# Side-chain swaps in a minibinder against an archaeal Panacea domain protein

A tryptophan, accompanied by two phenylalanines and a tyrosine, marked one side of the binding site on the target, an archaeal antitoxin SocA-like Panacea domain-containing protein. The binder was a three-helix design of 68 residues. All structures and binding outcomes described here were predicted by computer, and none was measured.

Target sequence: MYIDAKVILYMLMRDFKLKRKTIEDRQRLQKTIYLLQAYGLQLGYGFSWFKYGPYSSDIIEDAYEVSTWQRFKDEGYFKELNECKFSKNSIKEFKNFRKILKGVLNNLEQLELIASVDFVKYTWHTDKKKREFAKAFKKQKSLLFDEVEITQNMIFKAFDISNILRKEKDM

Starting binder: DRERRRRLLRRARIFRRFLARNFGVRSSAELRARIAASAPRRSAGFASELVQRVLEVFLRIAEEVDAL

The two are predicted to dock like this:
Amino acid sequence: MYIDAKVILYMLMRDFKLKRKTIEDRQRLQKTIYLLQAYGLQLGYGFSWFKYGPYSSDIIEDAYEVSTWQRFKDEGYFKELNECKFSKNSIKEFKNFRKILKGVLNNLEQLELIASVDFVKYTWHTDKKKREFAKAFKKQKSLLFDEVEITQNMIFKAFDISNILRKEKDM
Amino acid sequence: DRERRRRLLRRARIFRRFLARNFGVRSSAELRARIAASAPRRSAGFASELVQRVLEVFLRIAEEVDAL
Repeated sequence: MYIDAKVILYMLMRDFKLKRKTIEDRQRLQKTIYLLQAYGLQLGYGFSWFKYGPYSSDIIEDAYEVSTWQRFKDEGYFKELNECKFSKNSIKEFKNFRKILKGVLNNLEQLELIASVDFVKYTWHTDKKKREFAKAFKKQKSLLFDEVEITQNMIFKAFDISNILRKEKDM
Repeated sequence: DRERRRRLLRRARIFRRFLARNFGVRSSAELRARIAASAPRRSAGFASELVQRVLEVFLRIAEEVDAL
């Protein structure tokens, strides 16, 4: 794992208020990091297709490790770490990321759908237009997920958000 | 005085364990080498300048701890 990825992950968890205590916290962490990488923040985490969408075990391991850095914030050595801030340019990009995902970052079901759609589109169905993609995604999703009612319109919206994050033309 | 020194040595031991666990290194020299070896694989995203500053903080602390 890249040495800088852990540093960035620590600061992202601090600034996006990402936690690891509950299953929901960990799922939100996974999908937020996935989508940040899709947006252009390349940390080097590889994702695999698991039952509930893209997952990276490296993120869980790193999140556990960097979560211990918080206990050091009162130690003289680590005051400067707690005061480190992302650059103004990075903060601008994070604001744009949040704008694209307005109302979604707090909705785990929507995050999972967007991450799943982006992963499947980018991994297996790169050249499919939205309607053809939705057919393929529904077929593939029914094999890998619990039976959750996911409509065609929900897939279309997630497809559009995926394109906006990656700055790709609507197909 | 005695308690102050005990805290300093305890902090140093904690930081050495931090380096070993997070970066696989035991000294400032090893940390510097690890950072240099990872430079071609560093994140090229919009946060790279920040990472440099944080790693320099860790290096400075590691050098202070080595001097103990």

The binder's first helix lay against the aromatic patch formed by target W69, F72, Y77 and F78. Its second helix reached target Y2, D4 and Q42, while the following loop and third helix covered a largely nonpolar surface including target I8, M11, L81 and F86. Each round applied one or more swaps to the best design so far, called the template.

## R53Q

R53Q, in the third helix, came out ahead in the prediction and was carried forward. The arginine had no lasting partner, whereas glutamine rested against target C84 and hydrogen-bonded to the backbone of K85. A shorter, neutral amide apparently suited this spot, although binder R11 lost its salt bridge to target E75 and binder S43 its hydrogen bond to target Q42.

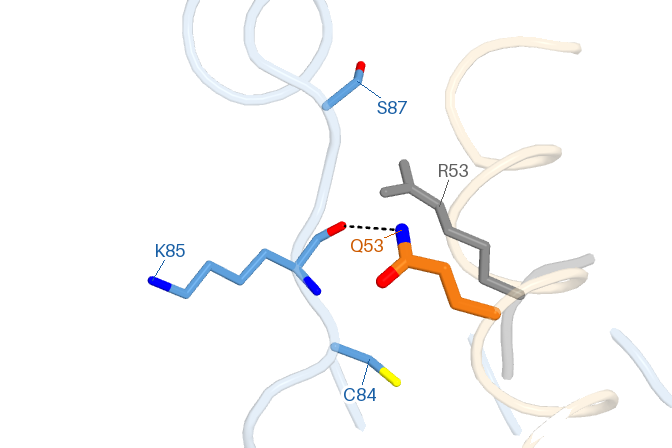
R53Q beside target C84, K85 and S87, with the old side chain in gray, the new one in orange and target residues in blue. Each close-up shows one of several predicted models, with close polar atoms joined by dashes; the discussion ignores those that don't recur across predictions.

## V51R

In the same helix, V51R was computed to be unfavorable. Valine had fitted against target D4 and I8, and the variant could not be placed reliably. Despite the nearby aspartate, there was probably too little room for arginine.

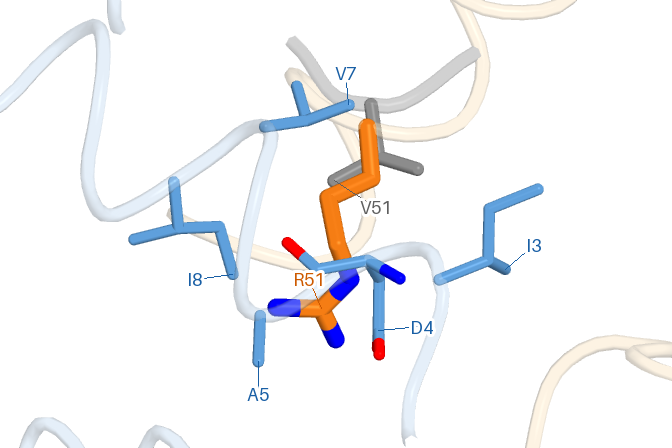
V51R, laid onto the template's pose, near target D4, V7 and I8.

## R41F, F46S and Q53R

Together, R41F, F46S and Q53R came out behind in the prediction, with no dependable binding geometry. Binder R41 had lacked a steady contact in this template, but the loop's F46 had leaned on target L41 and F94. Removing that ring and undoing the glutamine at binder position 53 were both plausible costs.

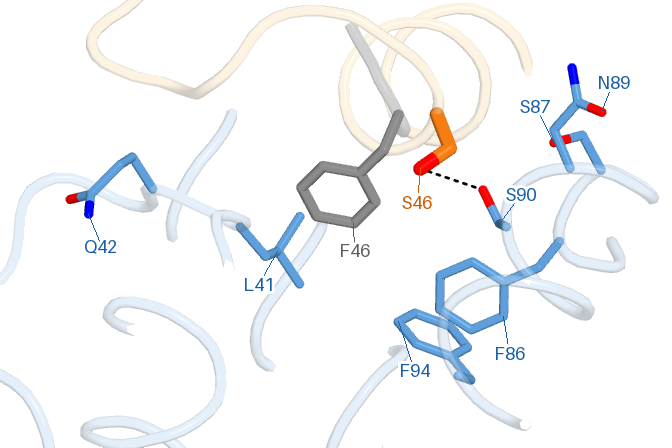
F46S near target L41, S90 and F94.

## A44S, L50H and F58Y

The combination of A44S, L50H and F58Y was computed to be unfavorable, and its placement was uncertain. Binder A44 had shared a backbone hydrogen bond with target Q42. Binder L50 had touched target M11, C84, K85 and F86, while binder F58 met target W69, F78 and L81. New polar groups may have been poorly accommodated on these mostly nonpolar surfaces.

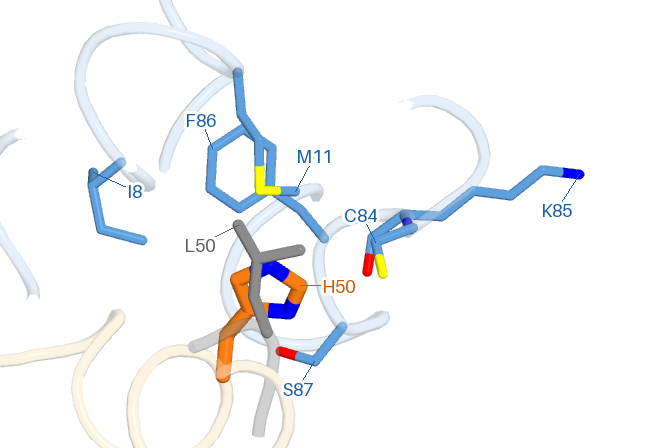
L50H near target M11, C84 and F86.

## F23A, L50Y and Q53M

F23A, L50Y and Q53M fell behind the template in the prediction. The swaps removed a ring from beside target I3, enlarged the side chain facing target M11 and F86, and eliminated the amide bonded to target K85. Without a reliable model of the complex, any of these could have been responsible.

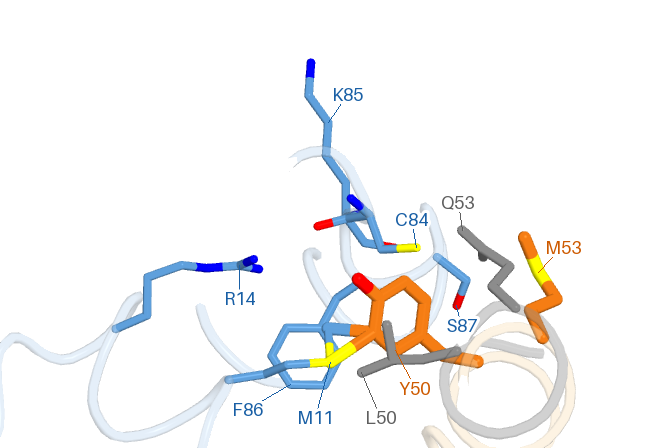
L50Y and Q53M near target M11, C84, K85 and F86.

## F46I, L50I and V54L

The hydrophobic swaps F46I, L50I and V54L were computed to be unfavorable, and no convincing arrangement emerged. The original residues had covered target L41 and F94, the M11 and F86 region, and V7, L81 and C84, respectively. Since all three stayed nonpolar, side-chain shape probably mattered.

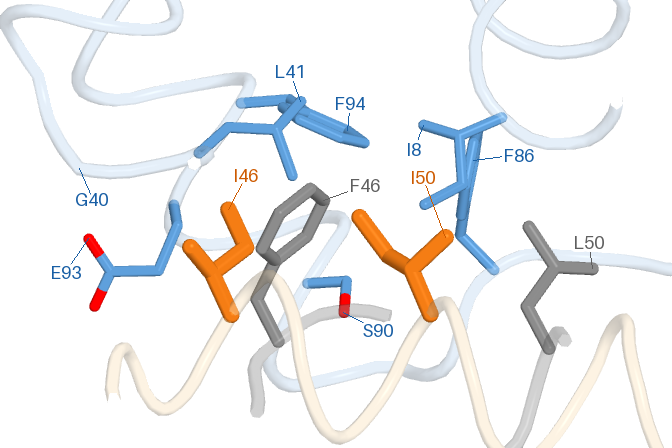
F46I and L50I near target I8, L41, F86 and F94.

## F18Y

F18Y, in the first helix, came out far behind in the prediction. Phenylalanine had nestled among target W69, F72 and F78, whereas the variant found no trustworthy position. Tyrosine added only a hydroxyl, suggesting that this aromatic pocket lacked the space or the hydrogen-bond partner to accept one.

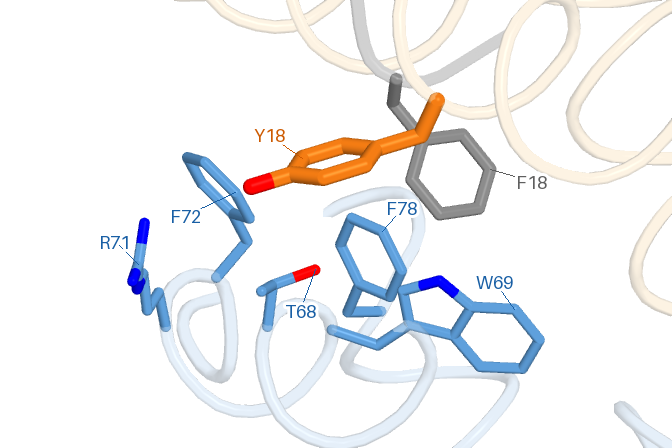
F18Y among target W69, F72 and F78.

## A44Y

A44Y, at the end of the second helix, was computed to be unfavorable. Alanine's backbone hydrogen bond to target Q42 gave way to a hydrogen bond with target D4 and packing against D4, A5, I8 and L43. These broader contacts did not explain the result.

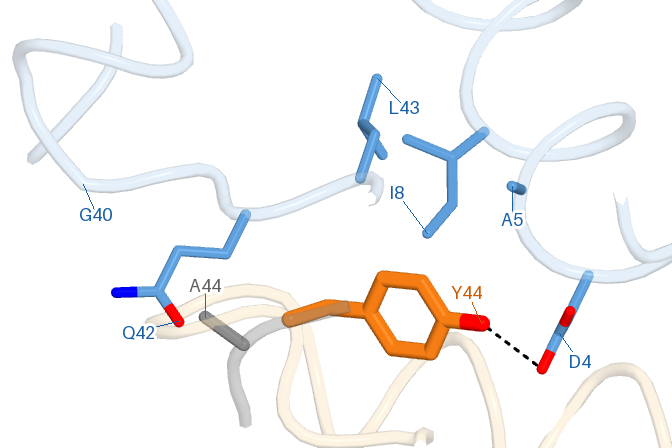
A44Y near target D4, A5, I8 and L43.

## N22S and L50A

The pair N22S and L50A came out ahead in the prediction and joined the template. In the first helix, serine preserved asparagine's contacts with target K6 and W69 and added a hydrogen bond to target E65. Alanine still reached target M11 and F86, though no longer C84 or K85. The new hydrogen bond may have helped, but neither swap was tested alone.

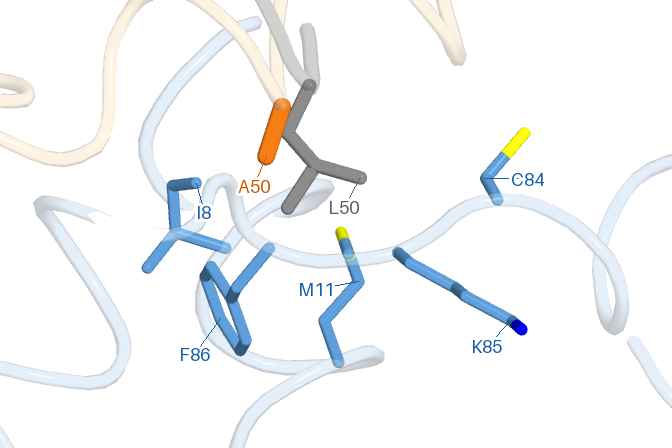
L50A near target M11, C84, K85 and F86.

## F23W, A44V and V57M

F23W, A44V and V57M were jointly computed to be unfavorable. Tryptophan hydrogen-bonded to the backbone of target I3 and reached V7, but gave up phenylalanine's contact with target W69. Valine, like alanine, only grazed the surface, and methionine extended from target E80 to L81. The larger residues may have disturbed the fit, since binder F18 left target F72, binder A50 left target M11, and binder S22 lost its hydrogen bond to target W69.

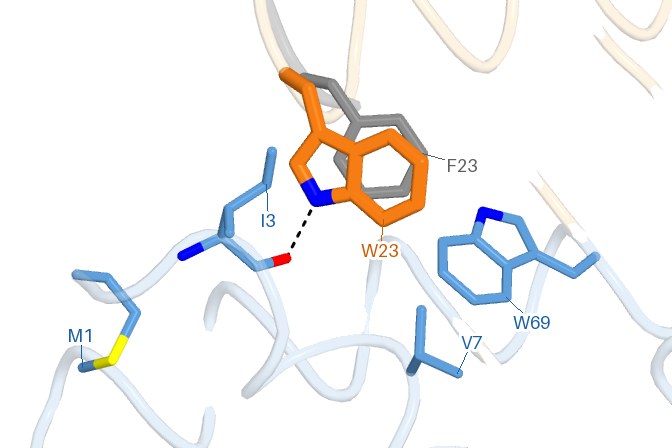
F23W near target I3, V7 and W69.

## R41E and Q53E

With R41E and Q53E, the design came out behind in the prediction. Binder E41 only brushed target Y2, against which arginine had rested. Binder E53 stayed on target C84 but lost the bond to the K85 backbone, possibly because a carboxylate, unlike an amide, cannot donate a hydrogen bond.

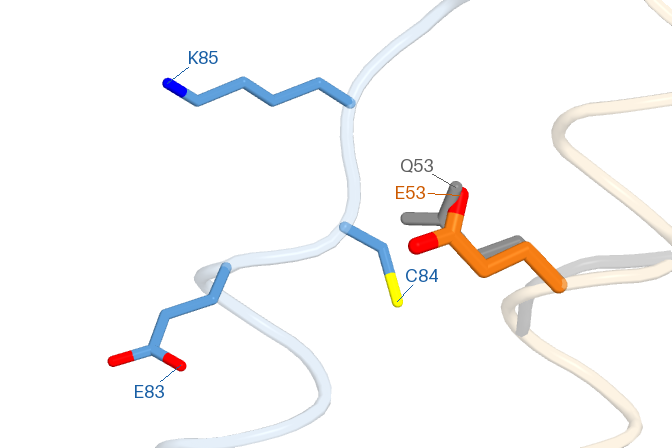
Q53E beside target E83, C84 and K85.

## A47L

The loop swap A47L was computed to be unfavorable. Leucine retained alanine's contacts with target I8 and F86 and added L41, but neighboring binder F46 lost its packing with target Y39 and G40. In this template, the extra bulk may have shifted the loop.

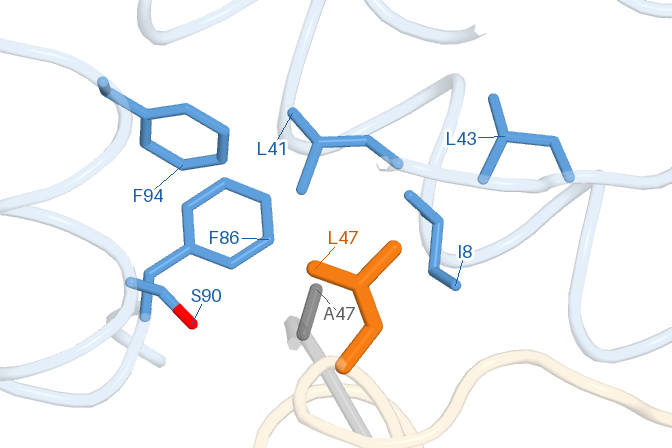
A47L among target I8, L41 and F86.

## R41K

R41K came out about level in the prediction and was not adopted. Lysine kept the positive charge but not arginine's contact with target Y2, suggesting that this contact contributed little.

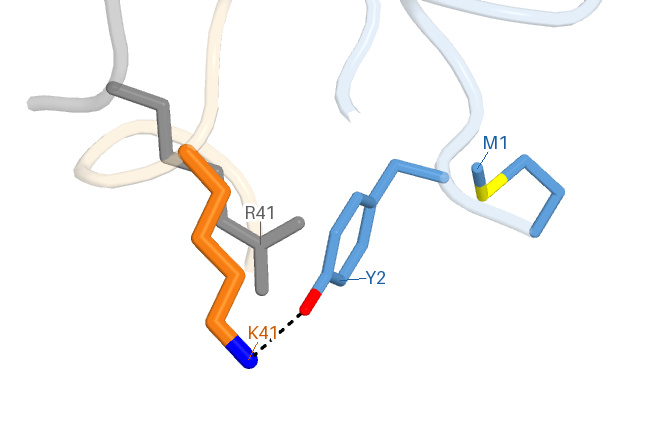
R41K near target M1 and Y2.

## A47S and Q53M

The prediction put A47S with Q53M behind the template. Serine withdrew from target I8 and F86, and methionine merely skimmed target K85, without glutamine's hydrogen bond or C84 contact. Binder A50 and L55 also parted from target M11 and I3, respectively. A hydroxyl facing nonpolar residues and the missing amide could each have contributed.

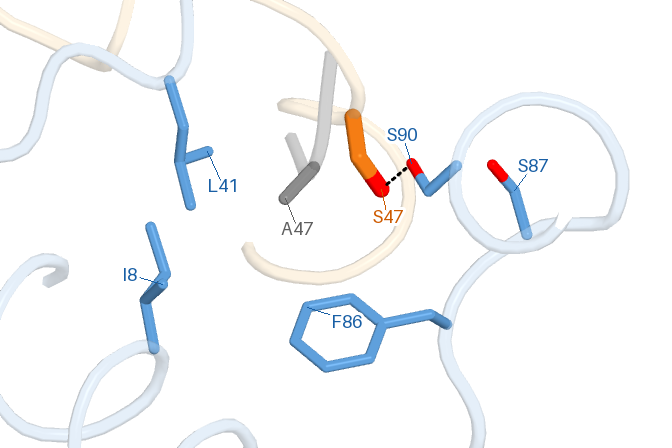
A47S near target I8, F86 and S90.

## S22Q

S22Q was computed to be unfavorable. Serine's hydrogen bonds with target K6, E65 and W69 were replaced by glancing contacts with target M1, K6 and E65. Glutamine was probably too long for this position, and a new contact between binder E49 and target S87 did not compensate.

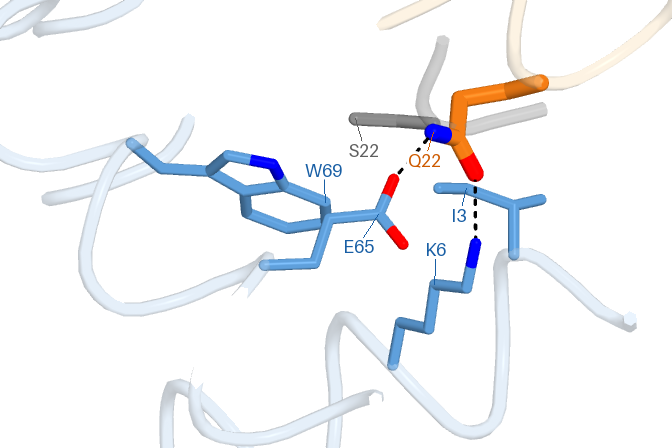
S22Q near target K6, E65 and W69.

## P40A, G45S and V51A

P40A, G45S and V51A were computed to be favorable, and all entered the template. Binder positions 40 and 45 made little or no contact before or after, while binder A51 added target V7 to valine's partners, D4 and I8. Binder F23 also reached target V7, binder L55 met target D4, and binder S48 hydrogen-bonded to that aspartate. Meanwhile, binder Q53 released target C84 and K85, and binder V54 left target L81. The third helix may have settled toward the start of the target chain.

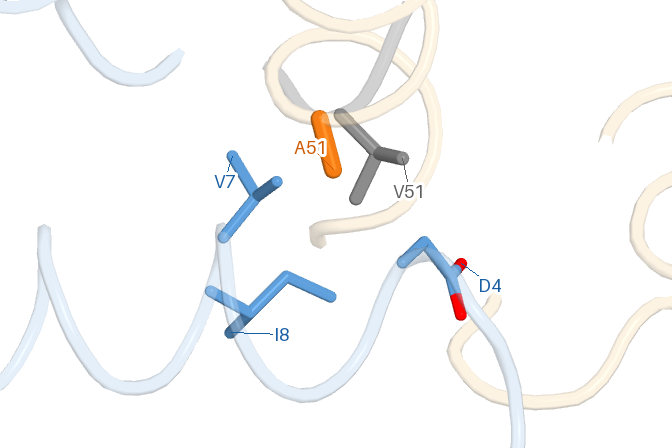
V51A beside target D4, V7 and I8.

## L8I, S43V and A51V

L8I, S43V and A51V came out behind in the prediction. Binder position 8 remained at the fringe of target Y77, and binder V43 pressed more closely on target Q42. Binder positions 51 and 23 lost target V7, and binder S48 lost its bond to target D4, while binder Q53 recovered its contacts. This partial reversal supported, without isolating, a preference for alanine at position 51.

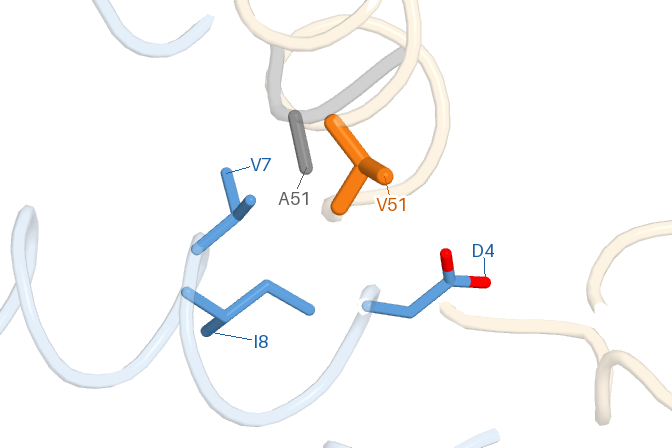
A51V beside target D4, V7 and I8.

## I14V, A47L and S48G

The set I14V, A47L and S48G came out ahead in the prediction and became the template. Valine settled against target F72, which isoleucine had only grazed, and leucine again added target L41 to I8 and F86. Glycine gave up serine's hydrogen bond to target D4, but binder R42 formed a salt bridge there. Binder F46 gained target N89 while losing Y39, G40 and its backbone bond to S90. Because A47L alone had fallen behind, its effect seemed to depend on its neighbors. The smaller residues at binder positions 48 and 51 may have made room, or the accompanying swaps may have outweighed its cost.

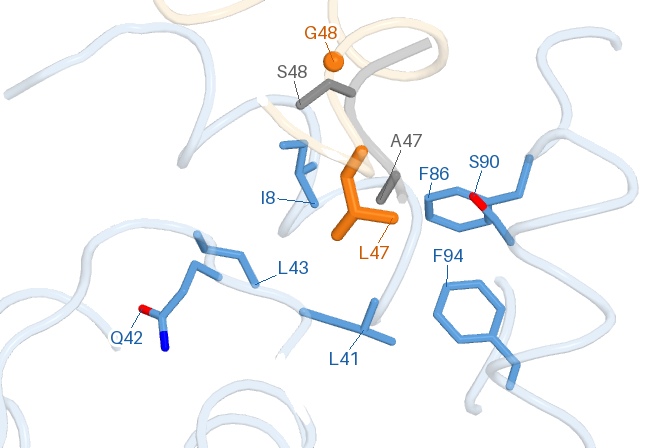
A47L and S48G near target I8, L41 and F86.

## S22N and F58L

S22N with F58L was computed to be strongly unfavorable. Asparagine kept the bonds to target K6 and W69 but lost those to E65. Leucine retained target L81 but not phenylalanine's contacts with W69 and F78. Weakening polar and aromatic contacts around the same tryptophan could explain the size of the setback.

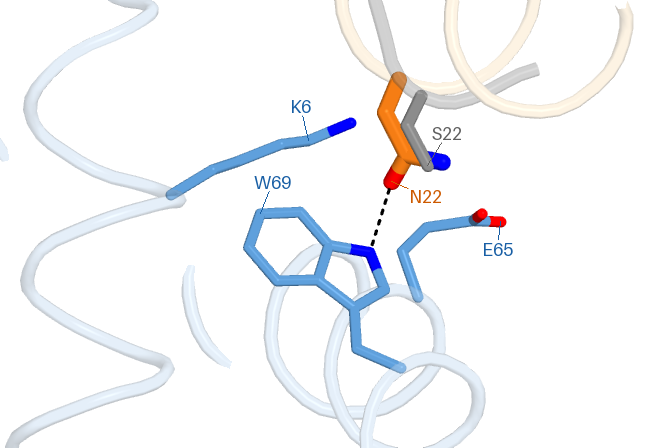
S22N near target K6, E65 and W69.

## The resulting design and the target's preferences

The best design came from the I14V, A47L and S48G round and also carried N22S, P40A, G45S, L50A, V51A and R53Q. It came out far ahead of the starting binder in the prediction, with a confidently modelled interface.

Final binder: DRERRRRLLRRARVFRRFLARSFGVRSSAELRARIAASAARRSASFLGEAAQQVLEVFLRIAEEVDAL

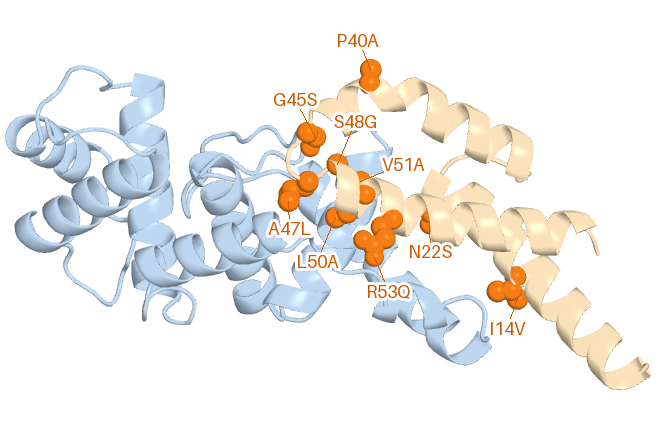
The final complex, with the target in pale blue, the binder in pale orange and side chains that differ from the start as orange spheres.

The predictions favored phenylalanines at binder positions 18, 23 and 58, gathered around target W69, with the clearest evidence at 18. Beside them, they favored a short serine at binder position 22, bonded to target E65 and W69. Along the third helix, the best design placed alanines at 50 and 51 against target M11, F86 and I8, valine at 54 against target V7 and C84, and glutamine at 53 toward the backbone of target K85. In the loop, the predictions favored phenylalanine at 46 and a nonpolar residue at 47, with leucine coming out ahead only alongside other swaps. Binder R42 and R60 formed salt bridges with target D4 and E80, although neither position was varied.

The predictions argued against a hydroxyl on the ring at binder position 18, glutamine at 22, tyrosine at 44 and arginine at 51. Less directly, combined swaps counted against rings at 50, serine at 46 or 47, and loss of the amide at 53. Overall, they favored closely fitted nonpolar side chains, bordered by polar groups of a length suited to their partners.